A leucine near the end of a helix sat at the heart of the binding site on this target, a PRC-barrel domain-containing protein from the Asgard group. All structures and binding outcomes described here were computed rather than measured.

Target sequence: MSQNNTPPFEMGKLVGKIVADKKNQKLGKVFKIEEIKDKKTNIPKPHLLVLVKKFLRTDIIVVVDANKILKTDDFHVWLDLSKEDFEREVRETRALISLMRG

Starting minibinder, 91 residues: DLDDLFNKEFAKEIYDGLKDNKKFKEYLKDMGAEEFINHLYNRFKSKMFKETIKDLVKSAKSPKEAAENIADRLQALFNLSGIQLKELKKQ

Backbone model:
Amino acid sequence: MSQNNTPPFEMGKLVGKIVADKKNQKLGKVFKIEEIKDKKTNIPKPHLLVLVKKFLRTDIIVVVDANKILKTDDFHVWLDLSKEDFEREVRETRALISLMRG
Amino acid sequence: DLDDLFNKEFAKEIYDGLKDNKKFKEYLKDMGAEEFINHLYNRFKSKMFKETIKDLVKSAKSPKEAAENIADRLQALFNLSGIQLKELKKQ
Repeated sequence: MSQNNTPPFEMGKLVGKIVADKKNQKLGKVFKIEEIKDKKTNIPKPHLLVLVKKFLRTDIIVVVDANKILKTDDFHVWLDLSKEDFEREVRETRALISLMRG
Repeated sequence: DLDDLFNKEFAKEIYDGLKDNKKFKEYLKDMGAEEFINHLYNRFKSKMFKETIKDLVKSAKSPKEAAENIADRLQALFNLSGIQLKELKKQ
């Protein structure tokens, strides 16, 4: 029986999914998908805009290249990033935001 | 070592990487270039700030590349700020 049920991976369907690391630790949620030009190649590449919510902290967006996606299912996007590396990106992003007018 | 890097010339190099970005110019509407450069330099006085971004800075091959990398990250954040505000207001 031939099934026509394996659509190509579609980035838009990722919006709202839980973003997790390899050990299934929650990192955030997919807020939006954006094509962003790689400065060195000038070629637009899909990126995940990951909404990060922390207790008693302002929500922020962390940008992750879609090439970091290991796999997805109905509810999750798993990244080829450790939680430690992702949390470093969160801290760096917050620090860089502080340069935007303090 | 990092203290020697975070000087006013480094702040100027970051500004130079941002100055042509449309969203950054909109952000600077009422602030001159020198005022922004001084703002960056004042932020460099924070030990916690420098420690937080040290890996980003150390991954660069030179002070100029480090400044360019920071400017690139800031441009991305400036470009996103309008998107974030619009999407959050829909909630």

Each step mutated the binder and was judged against the reference, the best design up to that point.

## Step 1: Positions 49, 70 and 87

The mutations were phenylalanine 49 to asparagine, isoleucine 70 to valine and glutamate 87 to glycine. Phe49, in helix 4, had rested on target Ala95 and Leu99, Ile70 had grazed target Leu96 and Leu99, and Glu87 had met target Phe31. With these in place, the binder was predicted to fall far below the reference. No reliable pose emerged. Putting a polar amide against a hydrophobic patch may have contributed.

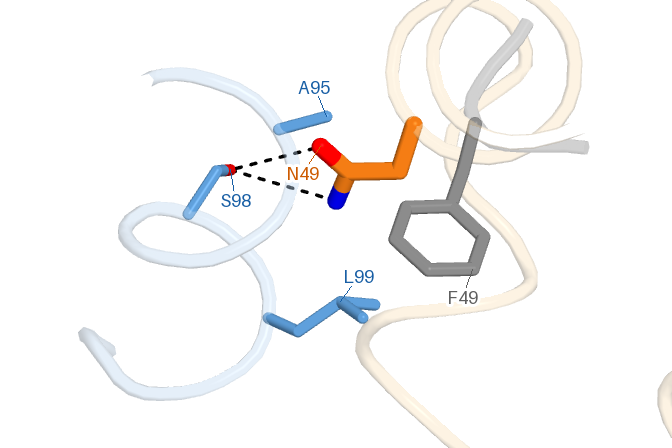
Phenylalanine 49 (gray) to asparagine (orange), with target Ala95, Ser98 and Leu99 in blue. Throughout, dashed lines are the polar contacts of just the one model drawn; the description keeps to bonds found in a majority of the models.

## Step 2: Positions 52, 58 and 85

This step changed threonine 52 to glycine, lysine 58 to glutamate and leucine 85 to phenylalanine. Only Thr52, in helix 4, had steadily touched the target, at Arg91 and Ala95. As long as these were included, the binder was expected to outbind the reference, and all three were kept.

The pose shifted, and Phe85 reached target Ile97 and Met100. Binder Phe36, Phe44 and Ile53 settled on target Met100, Leu99 and Ala95, respectively. Glycine may have let the helices nestle together while the new ring covered hydrophobic surface.

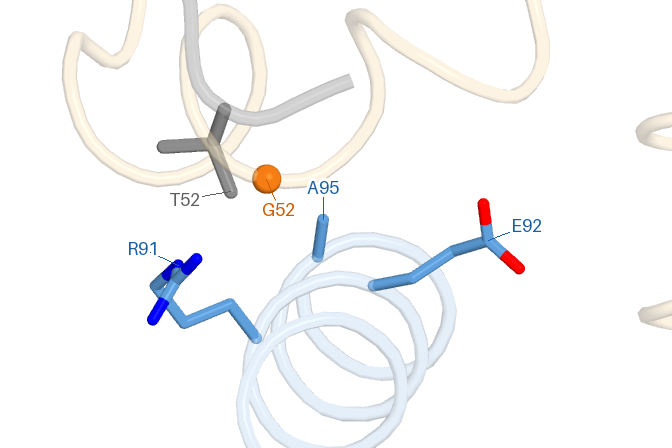
Threonine 52 to glycine, beside target Arg91, Glu92 and Ala95.

## Step 3: Positions 40, 44 and 56

Next came leucine 40 to tryptophan, phenylalanine 44 to serine and leucine 56 to tyrosine. The first two, in helix 3, had cradled target Leu99, and Leu56 had leaned on target Glu92. The predicted effect was a much looser hold. The complex could not be modelled reliably, perhaps because the pocket for target Leu99 was distorted.

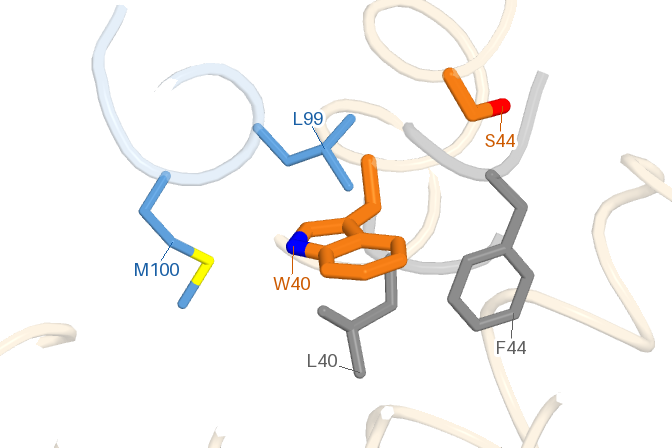
Leucine 40 to tryptophan and phenylalanine 44 to serine, near target Leu99 and Met100.

## Step 4: Positions 73, 85 and 88

The mutations were arginine 73 to leucine, phenylalanine 85 to leucine and leucine 88 to lysine. Arg73, in helix 5, had formed salt bridges with target Glu89 and Glu92. In helix 6, Phe85 had covered target Ile97 and Met100, and Leu88 target Ile60. Upon mutation, the complex was predicted to form far less readily. No dependable pose was found, though lost charge pairing was a plausible cause.

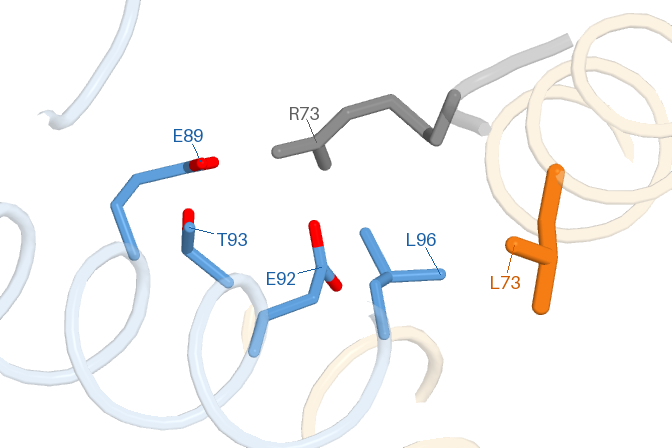
Arginine 73 to leucine, overlaid on the earlier pose, with target Glu89, Glu92 and Leu96.

## Step 5: Positions 36, 77 and 87

This step tried phenylalanine 36 to tryptophan, leucine 77 to alanine and glutamate 87 to arginine. The old residues had touched target Met100, Leu96 and Phe31, respectively. With these in place, the binder was predicted to underperform the reference. Arg87 still met target Phe31, but Trp36 and Ala77 only brushed the target helix, suggesting poorer hydrophobic packing.

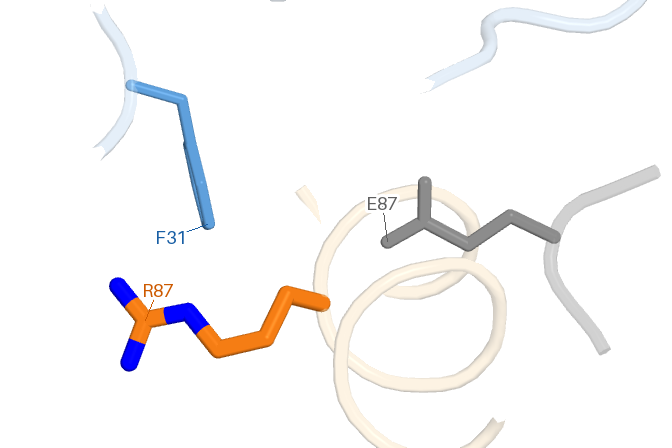
Glutamate 87 to arginine beside target Phe31, with the old binder overlaid on the new pose.

## Step 6: Positions 55, 70 and 73

Aspartate 55 to glutamine came with isoleucine 70 to methionine and arginine 73 to tyrosine. Asp55 had paired with target Arg88, and Arg73 with target Glu89 and Glu92, while Ile70 had made only light contact. Carrying these, the binder was expected to trail the reference badly. It had no trustworthy pose, possibly because neutral residues could not replace the salt bridges.

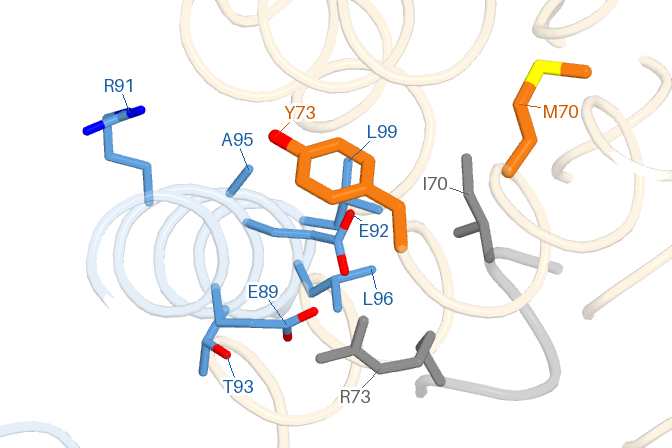
Arginine 73 to tyrosine and isoleucine 70 to methionine, overlaid on the earlier pose, near target Glu89, Glu92, Leu96 and Leu99.

## Step 7: Position 52

The lone mutation was glycine 52 to tryptophan, where the binder had skimmed target Arg91, Glu92 and Ala95. The computed hold became far looser. No reliable pose remained, probably because an indole ring could not fit between the helices.

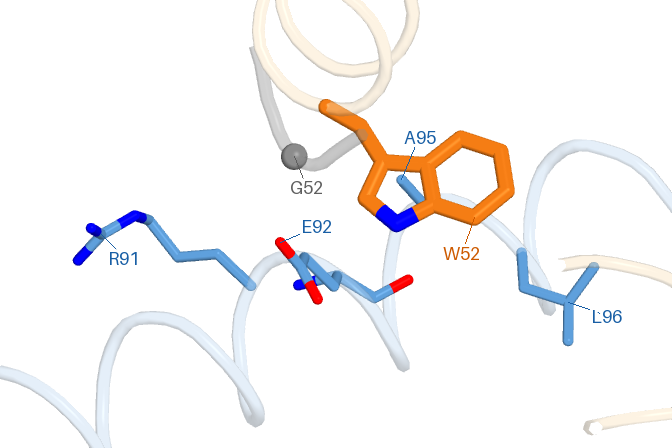
Glycine 52 to tryptophan, with target Arg91, Glu92, Ala95 and Leu96.

## Step 8: Position 48

This step changed methionine 48 to glutamate in helix 4. Met48 had only grazed target Ala95. Upon this mutation, the complex was predicted to form more readily, and the variant became the reference. Glu48 made a salt bridge with target Arg57, apparently turning an underused position into a useful charge pair.

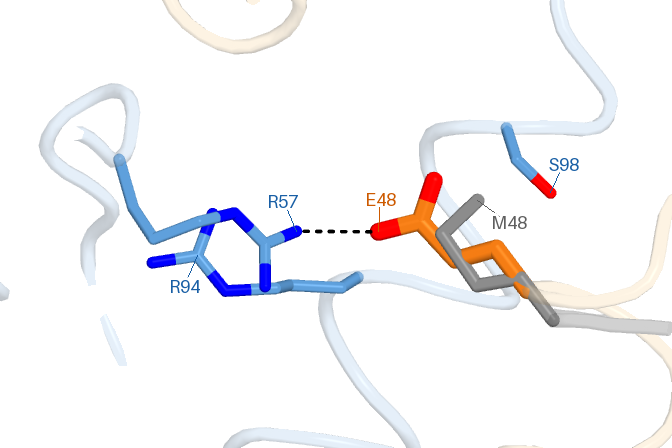
Methionine 48 to glutamate, with target Arg57, Arg94 and Ser98.

## Step 9: Position 63

Proline 63 to glutamine altered a helix 5 residue with no steady target contact. With it in place, the binder was predicted to match the reference, which stood. Gln63 also stayed clear of the target, the likely reason little changed.

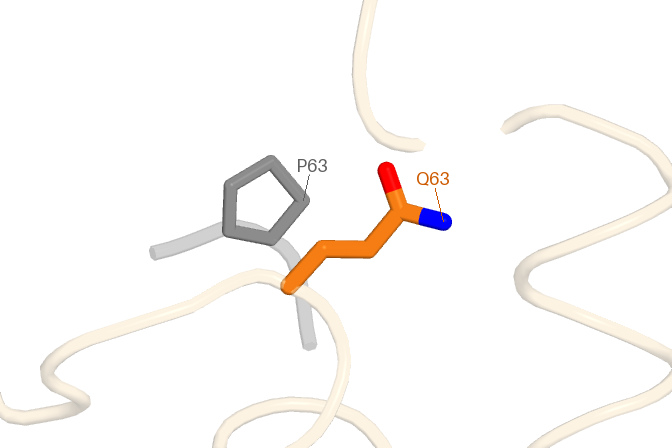
Proline 63 to glutamine, with no target residue near enough to draw.

## Step 10: Positions 36, 49 and 56

The mutations were phenylalanine 36 to leucine, phenylalanine 49 to tyrosine and leucine 56 to phenylalanine. Phe36 had touched target Met100, Phe49 target Ala95 and Leu99, and Leu56 target Glu92. As long as these were included, the binder was expected to lag far behind the reference.

Tyr49 and Phe56 kept those partners, but Leu36 scarcely reached target Met100. Binder Ile53 lost its packing, and Asp55 came near the like charge of target Glu92. Added bulk may have displaced helix 4.

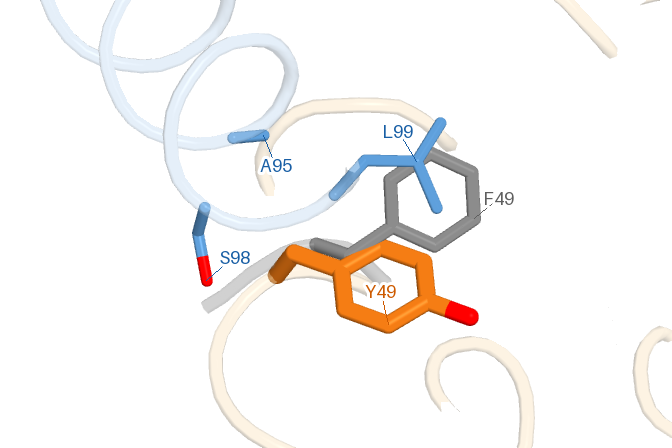
Phenylalanine 49 to tyrosine, beside target Ala95, Ser98 and Leu99.

## Step 11: Positions 74, 79 and 84

Next were leucine 74 to isoleucine, asparagine 79 to glutamine and glutamine 84 to aspartate. Only Leu74, in helix 5, had steadily engaged the target, at Leu96 and Met100. The predicted hold was neither tighter nor looser, so none was kept. Ile74 retained target Met100 and Gln79 brushed target Glu34, while gains and losses elsewhere may have balanced.

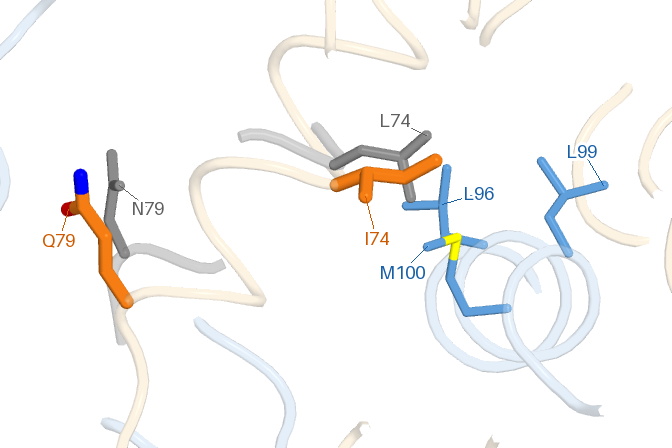
Leucine 74 to isoleucine and asparagine 79 to glutamine, with target Leu96, Leu99 and Met100.

## Step 12: Positions 31, 72 and 74

This step combined methionine 31 to alanine, aspartate 72 to serine and leucine 74 to phenylalanine. Met31 had lacked a steady partner, Asp72 had paired with target Lys39, and Leu74 had touched target Leu96 and Met100. Upon mutation, the modelled complex formed much less readily.

The salt bridge vanished and the pose shifted. Phe74 met target Leu96 and Leu99, but binder Phe36, Phe44 and Ile53 lost contacts. Either the missing charge or the larger ring could have been responsible.

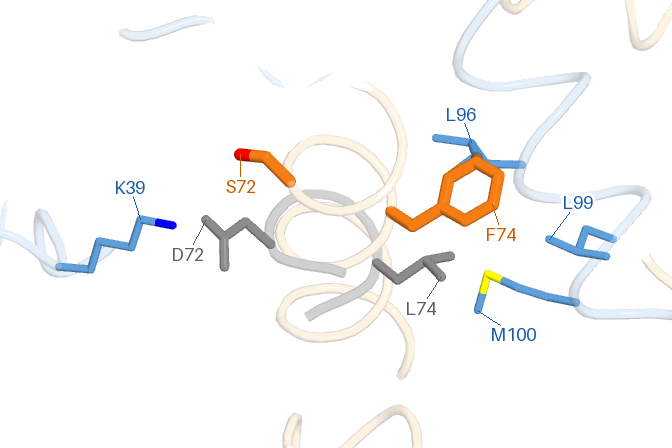
Leucine 74 to phenylalanine and aspartate 72 to serine, with target Lys39, Leu96, Leu99 and Met100.

## Step 13: Positions 53, 78 and 90

The mutations were isoleucine 53 to asparagine, phenylalanine 78 to isoleucine and lysine 90 to arginine. Ile53 had rested on target Ala95 and Leu96, and Phe78 on target Met100, while Lys90 had no steady contact. With these in place, the binder was predicted to roughly equal the reference, which stayed. Ile78 kept its partner, and Asn53 disengaged. New salt bridges from binder Glu51 and Asp55 to target Arg57 and Arg91 may have compensated.

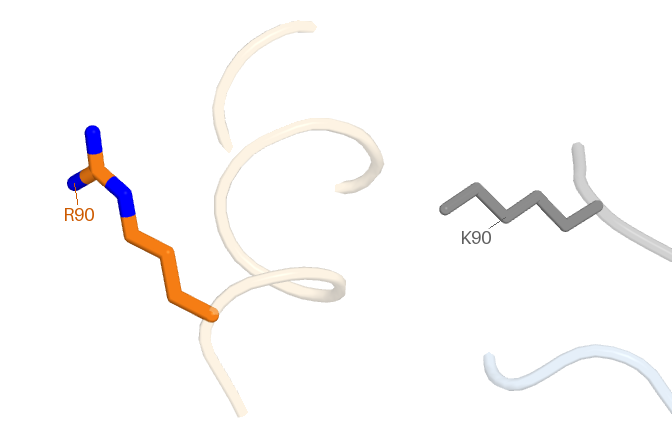
Lysine 90 to arginine, with the old binder overlaid on the new pose and no target residue nearby.

## Step 14: Position 52

Glycine 52 to valine placed a branched side chain where the binder had lightly touched target Arg91, Glu92 and Ala95. Carrying it, the binder was expected to fall far short of the reference. Val52 packed against those residues, but binder Glu48 lost its salt bridge, Ile53 left target Ala95, and Asp55 neared target Glu92. Valine probably acted as a wedge, gaining local contact at its neighbours' expense.

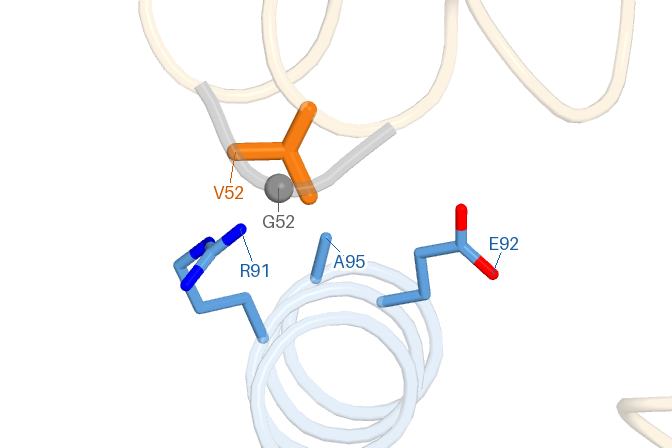
Glycine 52 to valine, with target Arg91, Glu92 and Ala95.

## Step 15: Positions 79, 80 and 84

This step joined asparagine 79 to glutamine, leucine 80 to alanine and glutamine 84 to aspartate. Only Leu80, in the loop after helix 5, had a steady partner, target Leu49. The predicted hold was far tighter, and all three entered the reference.

Gln79 lay against target Ile36 and Lys37 and hydrogen-bonded to the latter's backbone. Ala80 still touched target Leu49, and Asp84 stayed free. Because Gln79 and Asp84 had brought no net gain alongside Ile74 in step 11, the smaller Ala80 may have let this segment approach the target's strand.

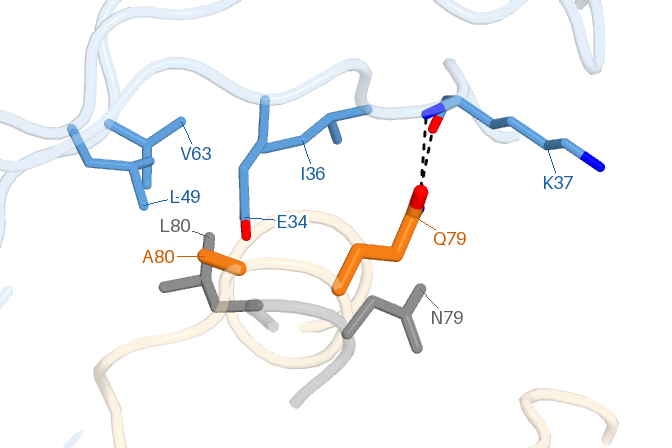
Leucine 80 to alanine and asparagine 79 to glutamine, with target Ile36, Lys37 and Leu49.

## Step 16: Positions 17, 81 and 89

The mutations were glycine 17 to asparagine, serine 81 to alanine and lysine 89 to leucine. Ser81 had hydrogen-bonded to target Lys32 and Glu34, and the backbones of Gly17 and Lys89 to target Lys39 and Gly102, respectively. Upon mutation, the complex was predicted to form less readily, so the reference stood. Leu89 reached target Ile60 and Ile97, but those hydrogen bonds disappeared, which probably outweighed the new packing.

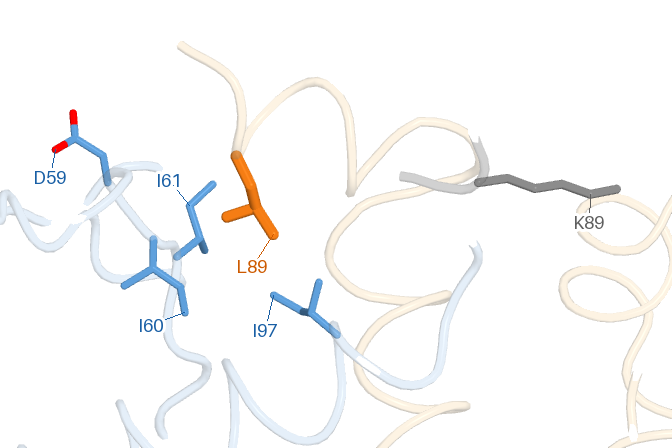
Lysine 89 to leucine near target Ile60 and Ile97, with the old binder overlaid on the new pose.

## What the predictions favored

The best design came from step 15 and was predicted to bind far better than the start. It carried Glu48, Gly52, Glu58, Gln79, Ala80, Asp84 and Phe85.

Final sequence: DLDDLFNKEFAKEIYDGLKDNKKFKEYLKDMGAEEFINHLYNRFKSKEFKEGIKDLVESAKSPKEAAENIADRLQALFQASGIDFKELKKQ

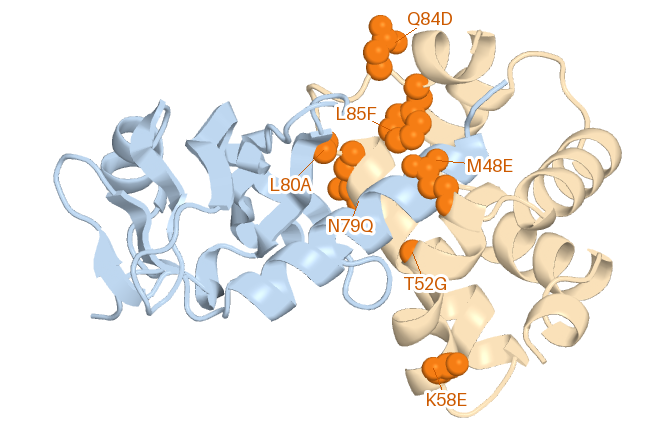
The final complex, with the target pale blue, the binder pale orange and side chains differing from the start as orange spheres.

The predictions favored a hydrophobic cradle for target Ala95, Leu96, Leu99 and Met100, including binder Phe36, Leu40, Phe44, Phe49, Leu74, Leu77 and Phe85. Around it they favored complementary charges, with binder Glu48 facing target Arg57 and binder Arg73 facing target Glu89 and Glu92. Along the target's strands, they preferred a small Ala80 between the hydrogen-bonding Gln79 and Ser81.

The clearest thing to avoid was bulk at binder position 52, where glycine did best. Variants that put larger rings into the cradle or removed Arg73, Asp72 or Ser81 also fared worse in the predictions, although those mutations were only tried in combination with others.